A glutamate on a short strand of the target sat in the middle of this binding site, with more acidic residues in the loop just after it. The target was UPF0260 protein CMQ38_10240 from Gammaproteobacteria, possibly a single domain of it, and the binder was a nanobody of 126 residues. Every structure and change in binding described here came from computation, and none was measured.

Target sequence: MANEMNKTEAFWKTTALESMSREQWESLCDGCGKCCLHKLEDEDSGEIAYTRVICRYFEESSCRCQVYSERKKRVPDCVVLRPDNLQSLPWMPETCAYRLLYEGKDLPAWHPLLTGDHQAIHEAGNTVTGKVISEEFVHEDGFEEHVVKWVN

Starting nanobody, numbered sequentially along the chain: QVQLVESGGGLVQAGDSLRLSCAASGRTLSGYITAWFRQAPGKEREFVAAIDGRGGYTYYADSVRGRFTISKDNAKNTVNLRMNSLKSEDTAIYYCAARESRLITGFGNPEYYGYWGQGTQVTVSS

Computed backbone of the complex, before any changes:
């Protein structure tokens, strides 16, 4: 029903990632907050592990970055997703719309573009809301104890 | 404990290249995330580049991406910064920093680094 909108409204199925308008590109983000989580590299395997420790500028109540337009200025190591850098970001969550579309896959049923409802992702349990602690409260030596398995 | 010593700074002209080196002693850098920061007079210390302990991930500030290359030489226990196409805006004291952490995010935050060199001056004349 909502996901059966007319063809022009289902742009993510027909528009190449590199051809999307800024508005189309930004609308792909579901607000999950997972990309704002701090990450560790496993010493033995080299695999990336997520922690529940989140960037100090992430506002949990709104699932928004408080400094979004200035995020690279305020957080120099913040990754800005672009069509040309998706293949080089192996840490991207499996549920991230940018990763899914890059891999030729469909959006999850709870995605705001399909449901028209930004609460559906919360009801599906796919946001960081209620699961994180700000980096402000974690000592530099304390990140490893916050590794989690719920980020997919 | 690790001690860090930077070298390779100097006076060059715009458009030139320069190679900085950070030599570590006390411990191998294989267990450390190593970064370069720089500080121009009257400005805050800013992130330049970082490389993780295994050397698999490198990170760059937007202002240097495509011009600077960070690399790690485990045999010499050094981290190097190759700086090409230098601009007057690159003039600064360059600091090597390291942290004993597997954290591959937050590498642009100087508060996360416990070990610092004394710095090496890079001056780019126009």
């Amino acid at each position: 029903m909502a996901n059966e909108m007319n063809k022009t409204e289902a742009f993510w199925k027909t528009t190449a990632l590199e051809s999307m308008s800024r508005e189309q590109w930004e609308s792909l983000c579901d607000g999950c907050g997972k990309c704002c989580l701090h990450k560790l590299e496993d010493e033995d395997s080299g695999e990336i592990a997520y922690t529940r420790v989140i960037c100090r500028y992430f506002e949990e109540s709104s699932c928004r970055c408080q400094v979004y337009s200035e995020r690279k200025k305020r957080v120099p190591d913040c990754v800005v997703l672009r069509p040309d850098n998706l293949q080089s970001l192996p840490w991207m969550p499996e549920t991230c719309a940018y990763r899914l579309l890059y891999e030729g896959k469909d959006l999850p049923a709870w995605h705001p573009l399909l449901t028209g409802d930004h609460q559906a992702i919360h009801e599906a349990g796919n946001t960081v809301t209620g699961k994180v602690i700000s980096e402000e409260f974690v000592h530099e030596d304390g990140f490893e104890e916050h590794v989690v398995k719920w980020v997919n | 404990q690790v001690q860090l010593v930077e070298s390779g700074g100097g006076l060059v002209q715009a458009g030139d290249s320069l190679r900085l080196s950070c030599a570590a002693s006390g411990r191998t850098l294989s267990g450390y995330i190593t970064a370069w920061f720089r500080q121009a007079p009257g400005k805050e210390r800013e992130f330049v580049a970082a490389i993780d302990g295994r050397g698999g991930y490198t990170y760059y500030a937007d202002s240097v991406r495509g011009r600077f290359t960070i690399s790690k030489d485990n045999a010499k226990n050094t981290v190097n910064l190759r700086m090409n196409s230098l601009k007057s805006e690159d003039t600064a004291i360059y600091y090597c920093a390291a942290r004993e952490s597997r954290l591959i995010t937050g590498f642009g935050n100087p508060e996360y680094y416990g070990y610092w060199g004394q710095g090496t001056q890079v001056t780019v004349s126009s």

That glutamate was the target's E41. At the start, the binder's CDR3 ran along the target from H38 to E41 and also reached D77, E140, F143 and E144, while CDR2 met E41 through R54. Each candidate carried a pair of binder edits and was compared with the template, the best design up to that point.

The first candidate, T105K with Y113S in CDR3, ranked far worse. T105 had nestled against the target's H38 and K39, hydrogen bonding to the histidine and to the lysine's backbone, whereas Y113 only grazed target E140. The variant could not be placed with confidence. A long, positive side chain beside K39 seems the likelier problem, although the edits were not separated.

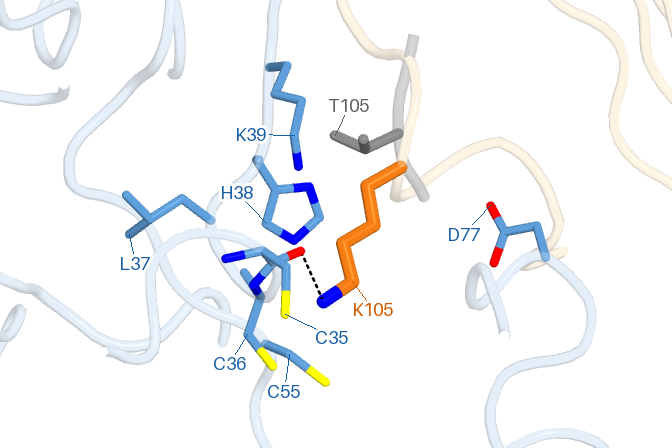
T105K near the target's H38, K39 and D77, with the old side chain in gray, the new one in orange and target residues in blue. In every panel, a dashed line is a polar contact in that particular model; some don't hold up in repeat predictions, and the text doesn't count them.

L103D and Y112E, both in CDR3, also ranked far worse. L103 had rested against the target's H38, L40 and F143, and Y112 against its E140 and F143. No reliable pose emerged. Both edits put a carboxylate where a largely nonpolar group had covered F143, which probably suits this greasy patch and its acidic surroundings poorly.

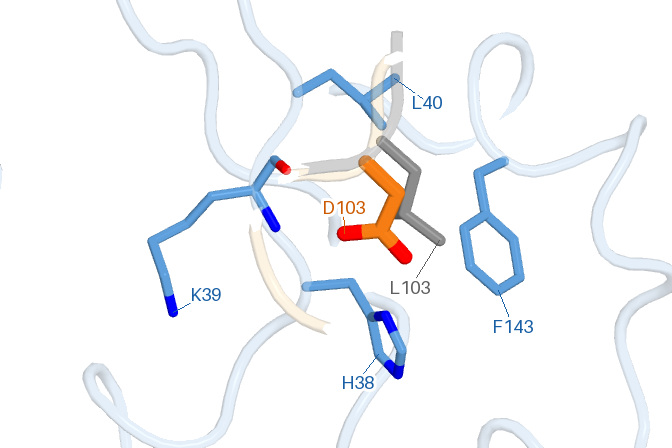
L103D beside the target's H38, L40 and F143.

With R102I and F107L in CDR3, the design ranked worse. R102 had lain along target L40, E41 and E43, pairing its backbone with E41 and forming a salt bridge with E144. F107 had leaned on target D77. The new arrangement was uncertain, but isoleucine cannot make that salt bridge, which may explain part of the drop.

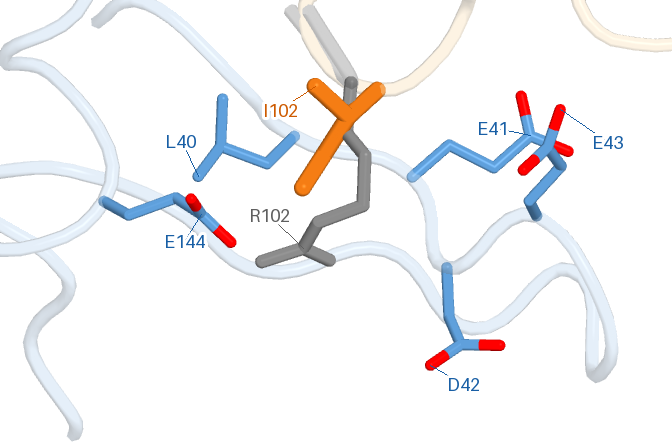
R102I with the target's L40, E41, E43 and E144.

R102N combined with Y112S likewise ranked worse. Asparagine is polar but lacks the reach and charge that R102 offered the target's E144, and serine has no ring to lay on the target's F143. With no dependable model of the complex, either loss could have been responsible.

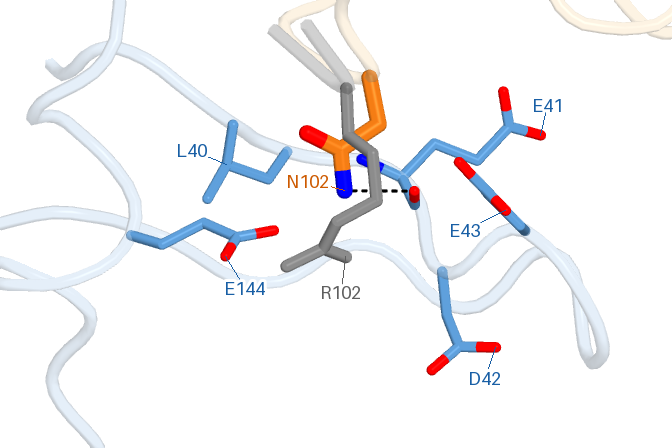
R102N with the target's L40, E41, E43 and E144.

A candidate carrying R54V in CDR2 and Y112Q ranked far worse. R54 had formed a salt bridge with target E41 and a hydrogen bond to the backbone of target E43. Valine's side chain can supply neither, and glutamine removed the aromatic ring at 112. The binder's position was left unresolved.

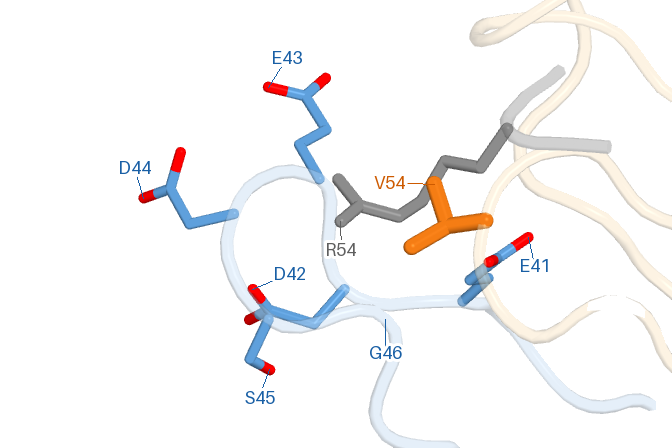
R54V beside the target's stretch from E41 to G46.

I33Y in CDR1 together with Y57R in CDR2 ranked better and became the template. Y57 had touched the target's P90, whereas R57 formed a salt bridge with E41. Position 33 made no lasting contact before or after. The binder's R54 gave up its own bridge to E41, and its D52 no longer sat close to that like charge. In CDR3, Y112 gained a hydrogen bond to the backbone of target E135, and the backbone of G114 bonded to target E140. Better charge matching around E41 is a plausible reason, though an indirect contribution from Y33 cannot be excluded.

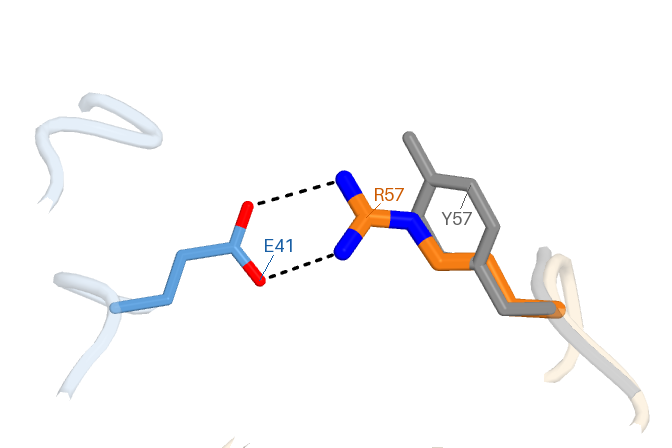
Y57R and the target's E41, with the old binder laid onto the new pose.

Against this new template, R57K plus Y112E ranked far worse. Lysine kept the positive charge that had paired with the target's E41, but glutamate at 112 put a negative charge next to target E140 and removed the ring from F143. Since no trustworthy pose was found, this says little about whether lysine alone could replace R57.

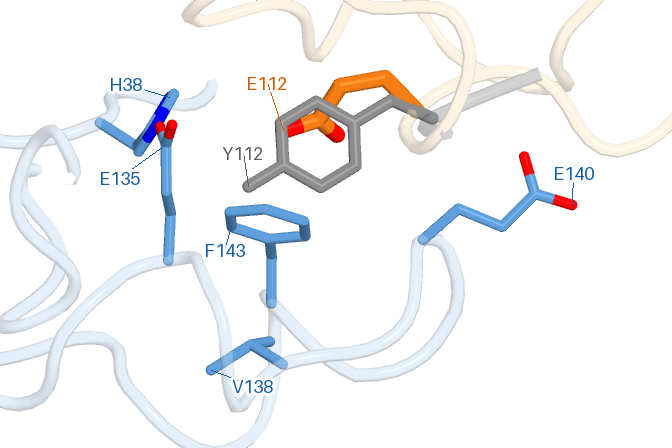
Y112E near the target's E135, E140 and F143, with the variant laid onto the earlier design's pose.

The CDR3 pair I104Q and Y112N ranked far worse too. I104 had shared a backbone hydrogen bond with the target's K39 while its side chain fitted against K39, E41 and I48. Both edits exchanged a good packing group for a polar amide, which presumably weakened the fit, and the model settled on no clear binding mode.

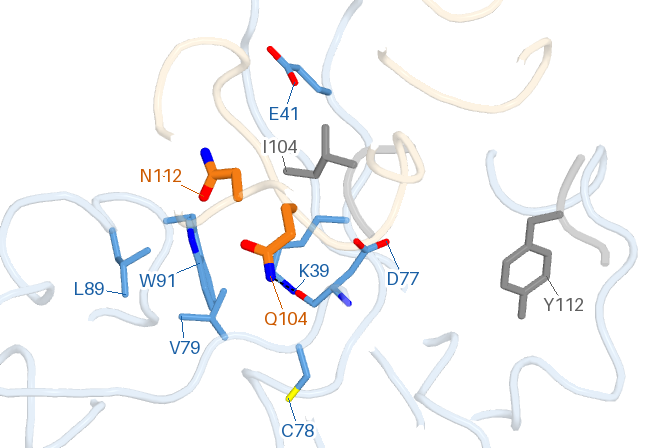
I104Q and Y112N, with target residues including K39, E41 and D77.

Next came R57L with S101R in CDR3, which ranked worse. L57 lost the salt bridge to target E41 and found no steady partner. R101, replacing a serine with no regular contact, lay against target E43 and hydrogen bonded to its backbone. An unfavorable approach between the binder's R65 and the target's K72 also disappeared. These gains apparently did not make up for losing the arginine at 57.

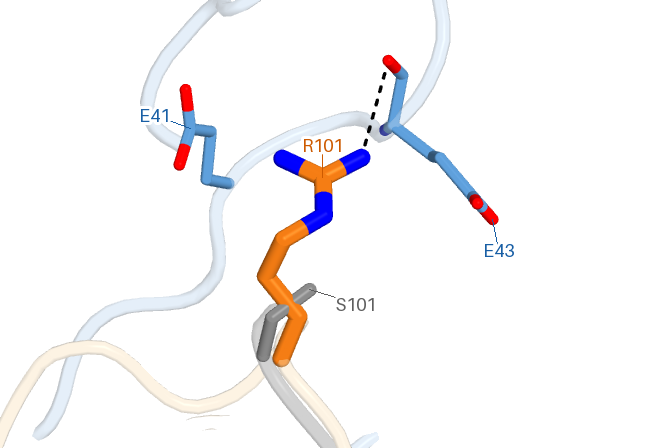
S101R near the target's E41 and E43.

Changing CDR3 with G106I and Y112R gave a design that ranked far worse. The backbone of G106 had hydrogen bonded to the target's D77, and a branched side chain may crowd the loop there. Arginine might seem a natural partner for target E140, but it displaced the tyrosine that also covered F143. The pose was too uncertain to show which edit mattered.

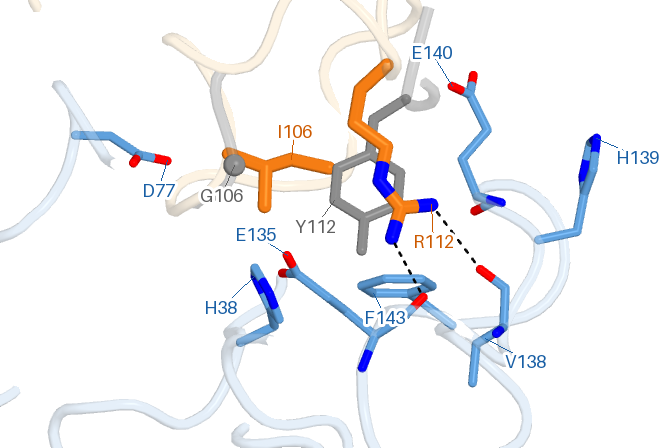
Y112R and G106I, with target residues including D77, E140 and F143.

I104Y paired with G106I again ranked far worse, without a credible pose. Tyrosine may be too large for the space I104 occupied between the target's K39 and I48. However, G106I was shared with the previous candidate and could account for both results.

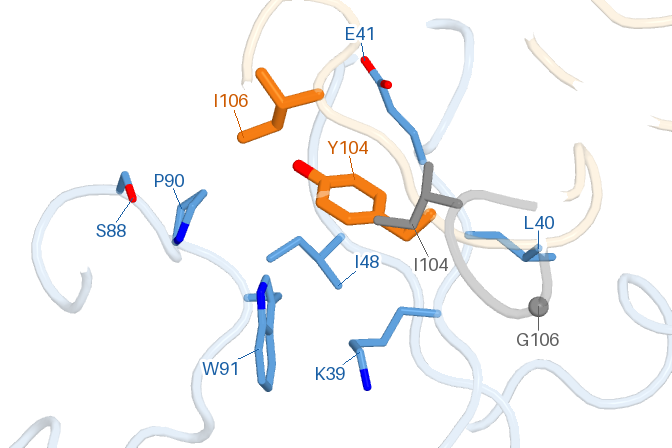
I104Y and G106I, with target residues including K39, E41 and I48.

D52F in CDR2 and F107K in CDR3 ranked better, and both were carried forward. D52 had by then no steady contact, while F52 packed against the target's E41 and E43. F107 had rested on target P76 and D77, whereas K107 held D77 through a salt bridge and a backbone hydrogen bond. Elsewhere, Y33 now hydrogen bonded to E41, and R54 paired its backbone with target E43 and touched D44. The binder lost the contact of F47 with P76 and the bond from G106 to D77, along with the like-charge approach of R65 to target K72. Removing an acid near an acidic strand and giving D77 a positive partner both make chemical sense, so neither edit can take sole credit.

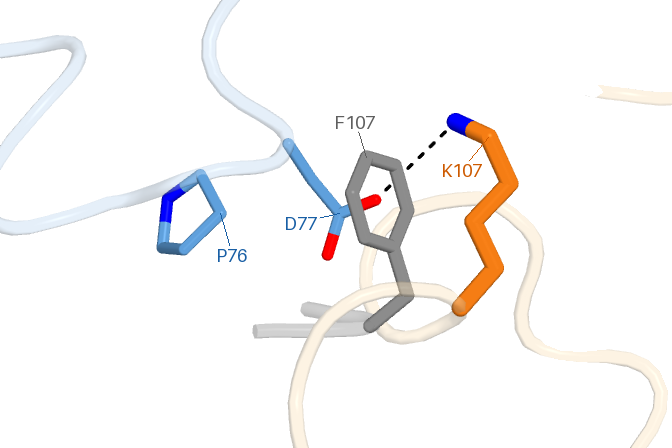
F107K beside the target's P76 and D77.

S30I in CDR1 with G108A in CDR3 ranked better and was adopted as the template. S30 had only brushed the target's E43, and I30 made no persistent contact. A108 kept the glycine's backbone hydrogen bond to target D77 and added packing against P76 and D77. The backbone of neighboring N109 also bonded to D77, while R54 stopped packing on target D44. The added methyl group may have filled a small gap and steadied the loop, although it was never tested without S30I.

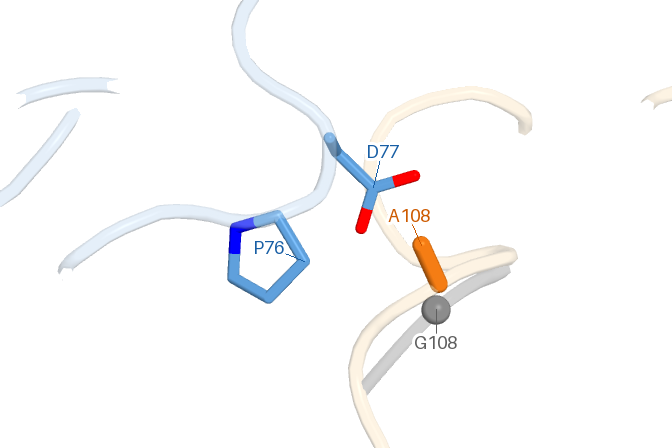
G108A against the target's P76 and D77.

R54K and K107I together ranked far worse. K54 preserved the salt bridge that R54 was now making with target D44, but lost the backbone pairing with E43. I107 kept the backbone bond to target D77 and gave up the salt bridge. The binder shifted, pulling R102 off the target's L40 and breaking the bond from N109 to D77. Keeping the charge at 54 was thus not enough in this combination.

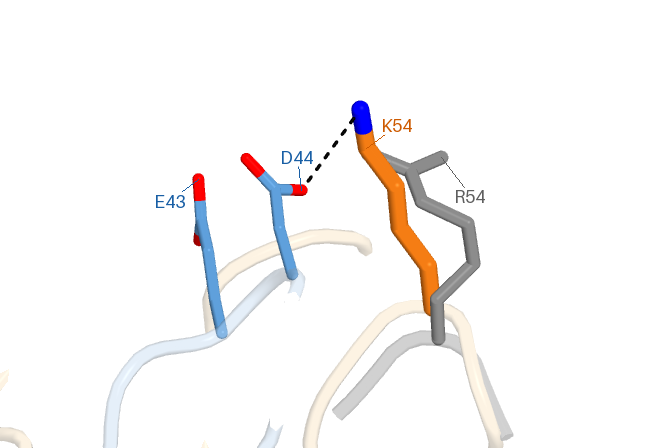
R54K near the target's E43 and D44.

For R54L with L103Y, the result was a design that ranked far worse and had no convincing pose. Leucine at 54 could not form a salt bridge with the target's D44. Tyrosine at 103 may have overfilled the space among target H38, L40 and F143.

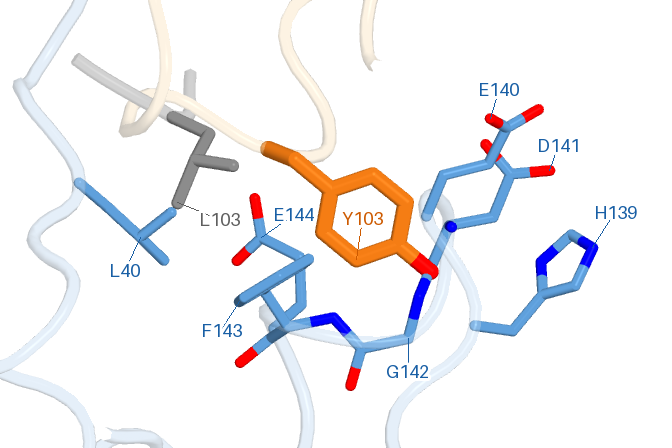
L103Y near the target's L40 and F143, with the variant laid onto the earlier design's pose.

R57S combined with R102Y ranked far worse. In the template, R57 formed a salt bridge with target E41, hydrogen bonded to the backbones of D42 and E43, and touched G46, while R102 bridged to target E144. The variant's placement remained unclear, but removing two positive charges from such an acidic site is a likely cause.

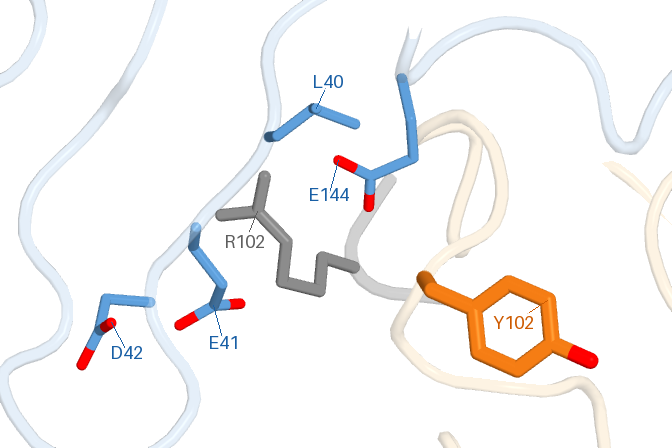
R102Y near the target's L40, E41 and E144, with the variant laid onto the earlier design's pose.

The best design overall carried S30I, I33Y, D52F, Y57R, F107K and G108A. It ranked far better than the start, and its interface was predicted with confidence.

Final nanobody: QVQLVESGGGLVQAGDSLRLSCAASGRTLIGYYTAWFRQAPGKEREFVAAIFGRGGRTYYADSVRGRFTISKDNAKNTVNLRMNSLKSEDTAIYYCAARESRLITGKANPEYYGYWGQGTQVTVSS

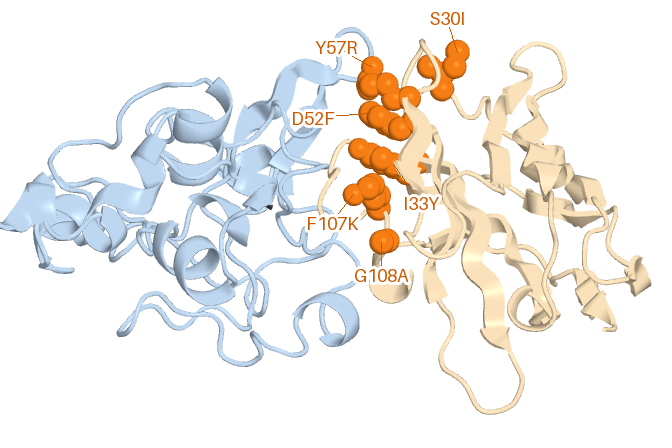
The final complex, with the target in pale blue, the binder in pale orange and side chains that differ from the start as orange spheres.

For this target, the predictions favor a binder that surrounds E41 with a positive charge, hydrogen bond donors and aromatic packing, supplied here by R57, Y33, Y59 and F52. They favor long, positive side chains for the other acids too: R54 for the target's D44, R102 for E144 and K107 for D77. In CDR3, the preferred designs kept medium-sized hydrophobic residues at 103 and 104, threonine at 105 against the target's H38 and K39, and tyrosine at 112 over its E140 and F143. Small residues, G106 and A108, accompanied the loop's close approach to target P76 and D77.

The predictions argue against acids near the target's E41 or F143, against removing the binder's arginines at 54, 57 and 102, and against bulkier or polar replacements in the packed core of CDR3. Every candidate that replaced Y112 ranked lower. Because all edits came in pairs, these preferences are inferences about individual positions, and real binding remains untested.